A lysine sits on a strand of our target, between a leucine and a serine, offering a binder both a long hydrocarbon stem and a positive charge. The protein is a dinitrogenase iron-molybdenum cofactor biosynthesis domain-containing protein from Desulfovibrionaceae, and we are looking at a ranked series of nanobody variants against it. Whatever we say about binding is a prediction drawn from computed structures, with nothing measured.

Here is the target: MSHRLLIPLFNDDVAPRFDLATDVMLVKISSDNKLHERIIVLPQASADDLCALATSDNTHAVICGGIDDEHYQYLVWKGIKILDDVIGPVEKVLAAYKTGKLTAGINFHATPVSFS

And here is the starting nanobody: QVQLVESGGGLVQAGGSLRLSCAASGSDISNYEMGWYRQAPGKQRELVAAITSSGGTYYGDFVKGRFTISRGNAKNTVYLQMNSLSVEDTAVYYCAAEDPDIWGPGDEYWGQGTQVTVSS

Numbering runs sequentially along each chain, without an antibody scheme. Our lysine is target Lys28, and together with Arg4 it forms salt bridges to the binder's CDR3 residues Glu98 and Asp107. Binder Trp103 lies across the neighboring strands, while binder Glu33 and Thr52 meet a target loop carrying Ser31 and Asp32. This design is our first baseline.

The first mutant combines Y58N in CDR2 with W103F in CDR3, and it ranks higher. Phenylalanine covers the same target residues as tryptophan, Leu26 through Lys28 and His36 through Arg38, so the smaller ring seems sufficient. Binder Tyr58 has no steady contact, and Asn58 only grazes target Ser31. Hydrogen bonds also appear from binder Thr52 to target Asp32, and from the backbone of binder Asp101 to target Arg38. We cannot credit either swap alone, and both enter the baseline.

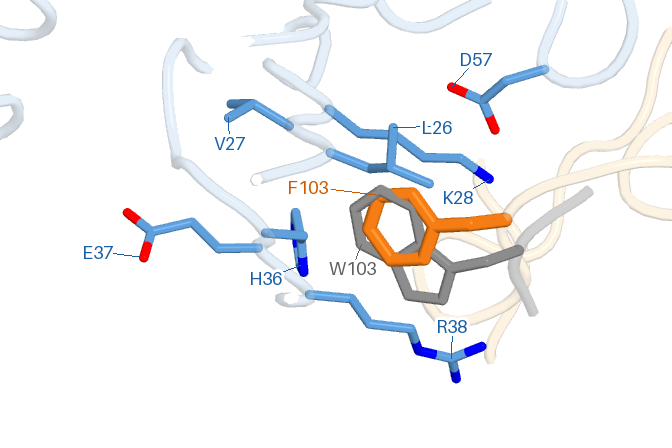
W103F, with the old side chain in gray, the new one in orange, and target residues including Leu26, Lys28, His36 and Arg38 in blue. Here and below, any dashes link polar atoms that lie close in one sampled model; the text follows the consensus of the predictions, so the two can differ.

With T52A, in CDR2, predicted affinity rises. Threonine touches and hydrogen-bonds to target Asp32; alanine gives up that bond but rests against both Ser31 and Asp32. Binder Ser54 now also leans on Asp32, and binder Glu33 moves its packing from target Ser31 to Ser30. A small nonpolar group may let this loop settle more snugly. We keep Ala52.

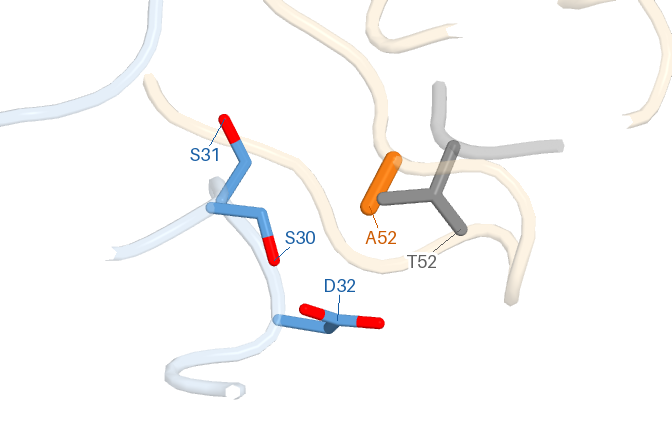
T52A beside target Ser30, Ser31 and Asp32.

Next comes F103H, which ranks lower. Histidine adds hydrogen bonds to the target's His36 backbone and Arg38, but loses phenylalanine's packing against Val27 and His36, and binder Asp101 loses its backbone bond to Arg38. These strands appear to prefer a nonpolar ring over extra polar contacts. Phe103 stays.

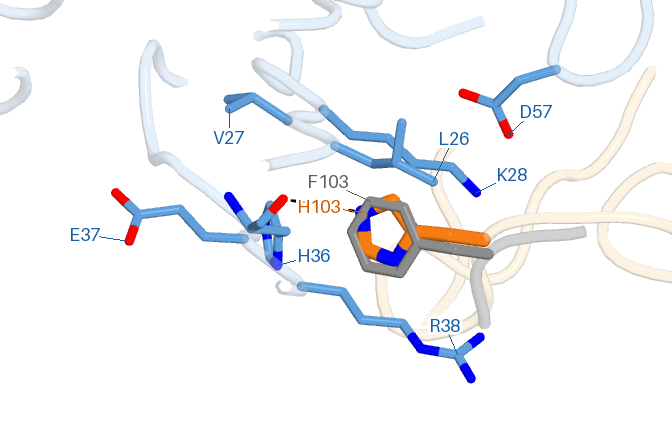
F103H against the target strands bearing Leu26 to Lys28 and His36 to Arg38.

Now we pair E33D in CDR1 with D107S in CDR3, and predicted binding is reduced. Glu33 hydrogen-bonds to both the backbone and side chain of target Ser31, whereas the shorter aspartate bonds to Ser30. Ser107 replaces the salt bridges to target Arg4 and Lys28 with a hydrogen bond to Arg4. Either loss could matter, and neither swap is kept.

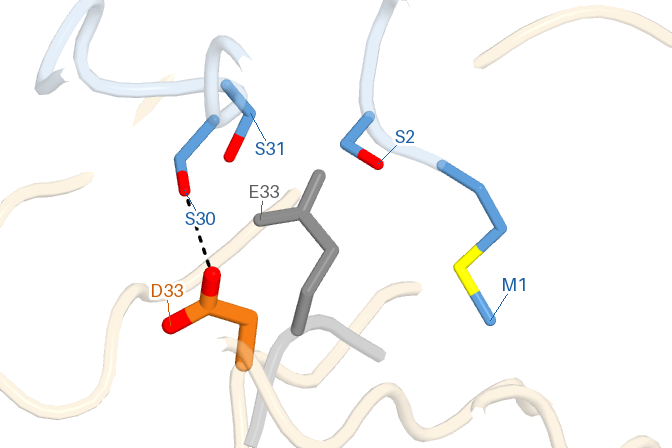
E33D near target Met1, Ser2, Ser30 and Ser31.

For E33T on its own, predicted affinity falls steeply. Threonine leaves target Ser30 and Ser31 to contact Asp32, and the binder shifts. Binder Tyr37, Ala50 and Asn58 pick up Ser31, while binder Ser54 lets go of Asp32. A short, branched side chain probably cannot reproduce glutamate's reach, so the baseline holds.

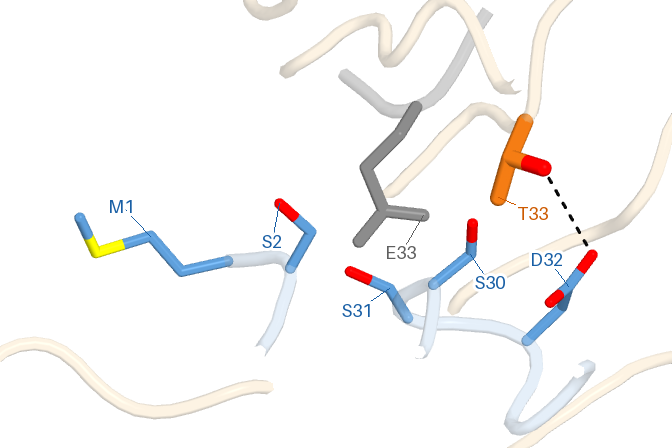
E33T with target Met1, Ser2 and Ser30 to Asp32.

The CDR3 swap P100L improves predicted binding. Proline touches only target His36, while leucine keeps that contact and extends to Lys28 and Ser30. The likely gain is broader packing, since even a charged residue like lysine has a stem that suits a nonpolar neighbor. Leu100 joins the baseline.

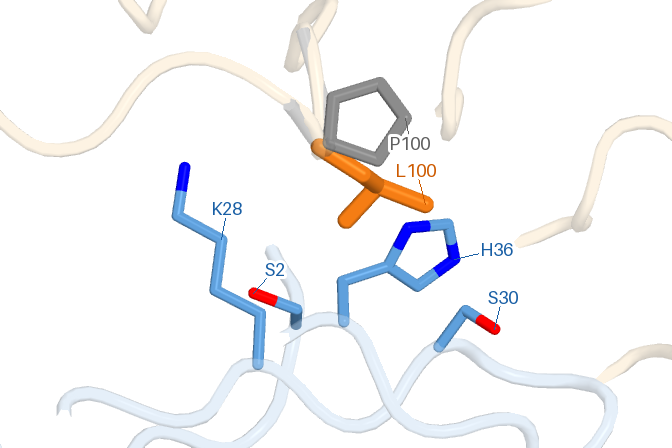
P100L among target Ser2, Lys28, Ser30 and His36.

The E33Y mutant ranks far lower. Where glutamate holds target Ser31, tyrosine yields no reliable arrangement of the complex, so we have no new contacts to read. The bulky, uncharged ring may simply not fit against this loop. We stay with Glu33.

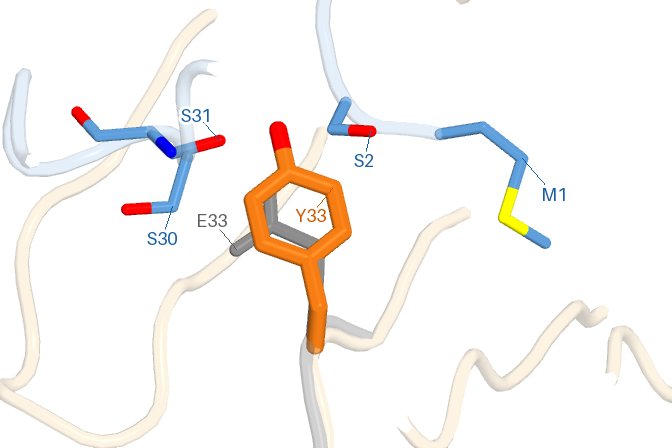
E33Y laid onto the baseline's pose, near target Met1, Ser2, Ser30 and Ser31.

With E98Y, in CDR3, predicted binding is greatly reduced. Glu98 forms salt bridges with target Arg4 and Lys28, hydrogen-bonds to the backbone and side chain of Ser2, and lies against Met1. Tyrosine manages only a glancing contact with Arg4. Losing a carboxylate that ties the target's amino terminus to its basic patch plausibly explains the drop, and Glu98 remains.

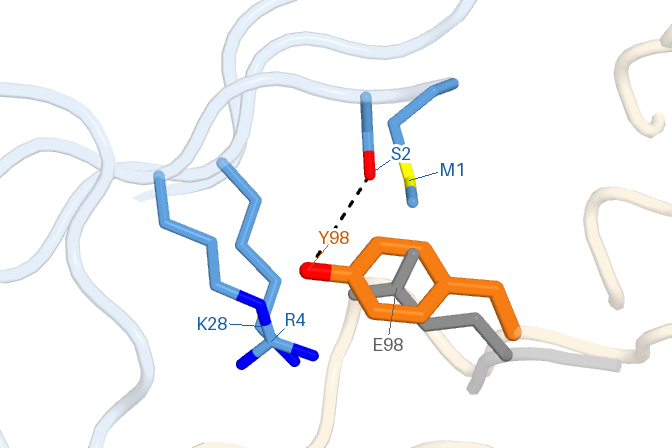
E98Y facing target Met1, Ser2, Arg4 and Lys28.

Take E33P, and predicted affinity falls sharply. This mutant cannot be placed on the target with confidence. Proline has no side-chain group to replace the hydrogen bonds to target Ser31, and it may also strain the CDR1 backbone. We set it aside.

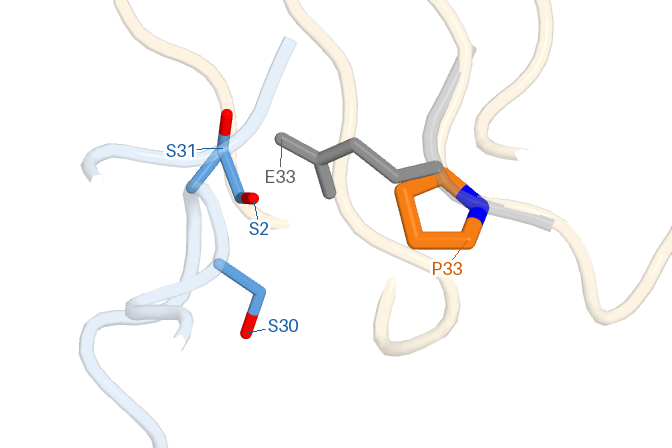
E33P overlaid on the baseline's pose, beside target Ser2, Ser30 and Ser31.

In CDR2, S54K leaves predicted binding essentially unchanged. Serine touches and hydrogen-bonds to target Asp32; in the mutant, the backbones of binder Lys54 and Gly56 bond to it. You might expect a salt bridge from lysine to aspartate, but none appears. The exchange looks roughly even, and the baseline keeps Ser54.

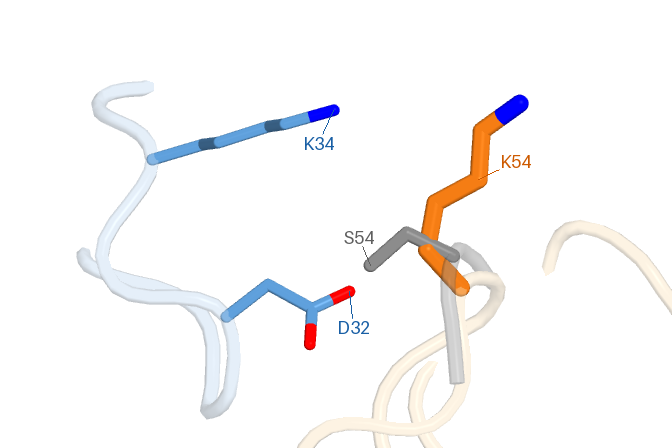
S54K near target Asp32 and Lys34.

E33N ranks far below the baseline. No dependable binding geometry emerges for it. Asparagine can form hydrogen bonds, but it is neutral and shorter than glutamate, so we infer that polarity alone is not enough at target Ser31. The swap is dropped.

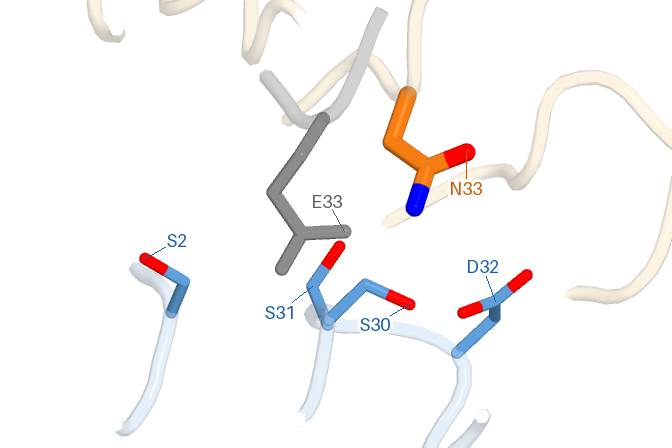
E33N with target Ser2, Ser30, Ser31 and Asp32.

With E33R, predicted binding is strongly reduced, and the complex is again too uncertain to interpret. Arginine has length, but it reverses the charge and donates hydrogen bonds where glutamate accepts them, which probably suits target Ser31 poorly. Glu33 stays in place.

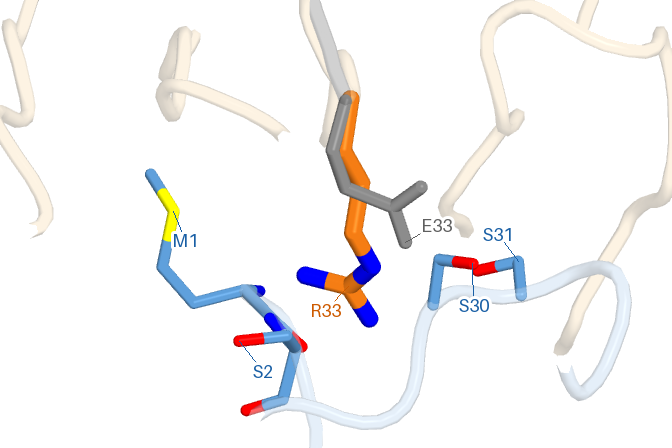
E33R set onto the baseline's pose, near target Met1, Ser2, Ser30 and Ser31.

The CDR2 mutant T57S ranks about the same. Threonine and serine both just brush target Ser31, although binder Ser54 loses its packing against target Asp32. A methyl group at this edge of the interface seems to matter little, and Thr57 is retained.

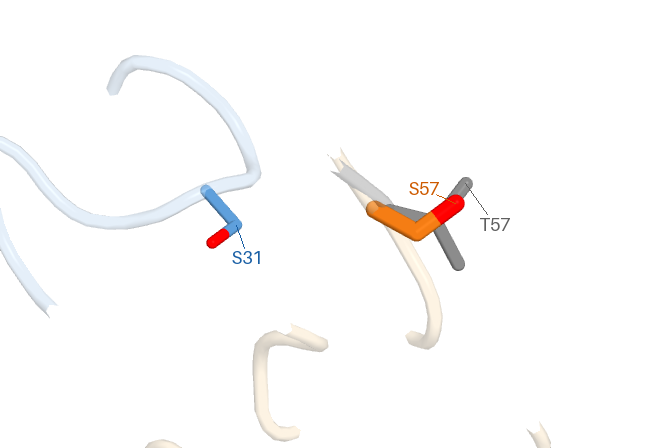
T57S beside target Ser31.

For A52S, predicted affinity falls a long way. Alanine sits against target Ser31 and Asp32, while the serine mutant has no trustworthy placement. A hydroxyl might be costly in that tight spot, yet threonine also carries one and gives a defined complex in the earlier designs. The contacts do not explain so large a loss. We keep alanine.

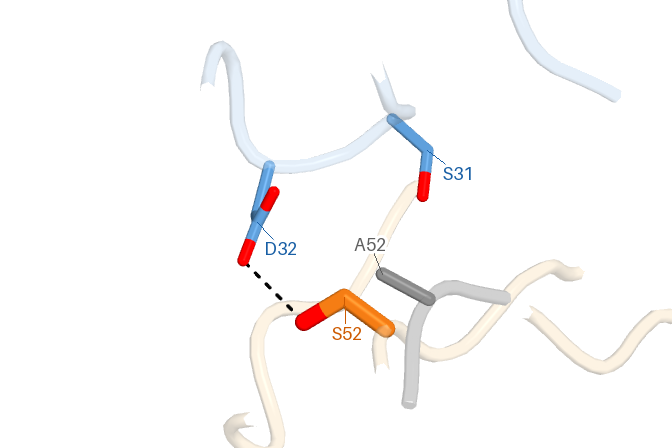
A52S next to target Ser31 and Asp32.

The swap D107R ranks much lower. Aspartate pairs with target Arg4 and Lys28, and with arginine there is no convincing model of the complex. Repulsion from that positive patch is the natural inference, and Asp107 remains.

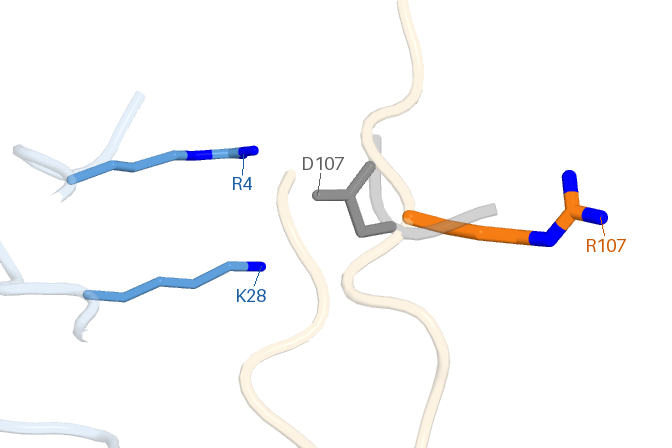
D107R superimposed on the baseline's pose, facing target Arg4 and Lys28.

With D101E, in CDR3, predicted affinity hardly moves. Glutamate preserves aspartate's hydrogen bond to target His36, but the backbone bond to target Arg38 is lost, apparently at little cost. The baseline keeps Asp101.

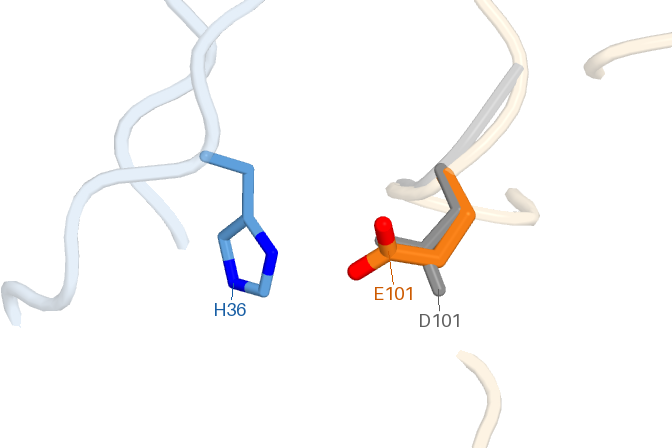
D101E beside target His36.

The best design of the series therefore carries T52A, Y58N, P100L and W103F. It ranks far higher than the start, and its predicted interface is moderately confident.

Its sequence is: QVQLVESGGGLVQAGGSLRLSCAASGSDISNYEMGWYRQAPGKQRELVAAIASSGGTNYGDFVKGRFTISRGNAKNTVYLQMNSLSVEDTAVYYCAAEDLDIFGPGDEYWGQGTQVTVSS

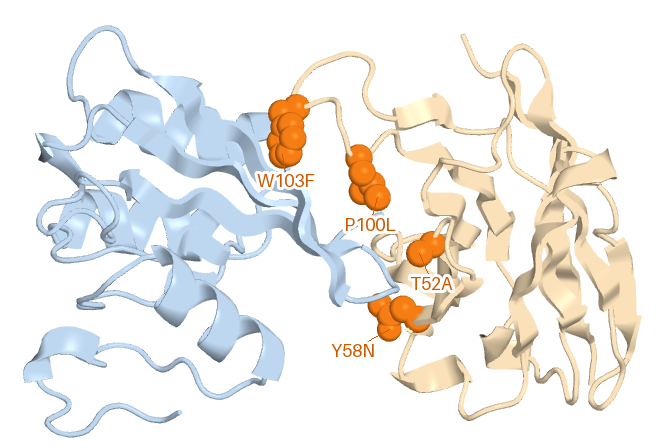
The whole final complex, with the target in pale blue, the binder in pale orange, and side chains that differ from the start as orange spheres.

So what does this target want from a binder? The predictions favor acidic side chains facing target Arg4 and Lys28, supplied by binder Glu98 and Asp107. They favor glutamate at binder position 33, where its reach and carboxylate seem matched to target Ser31. Along the target's strands they favor nonpolar cover, with leucine at binder position 100 and phenylalanine over histidine at 103. Against target Ser31 and Asp32, they favor a small alanine at binder position 52.

Binder positions 54, 57 and 101 tolerate the swaps we have seen, while binder Tyr37, Ala96, Glu108 and Trp110 surround target Met1 in the model but go untested. For predicted binding, the things to avoid are replacing Glu33, putting a ring in place of Glu98, reversing the charge at 107, and adding polarity at 52 or 103.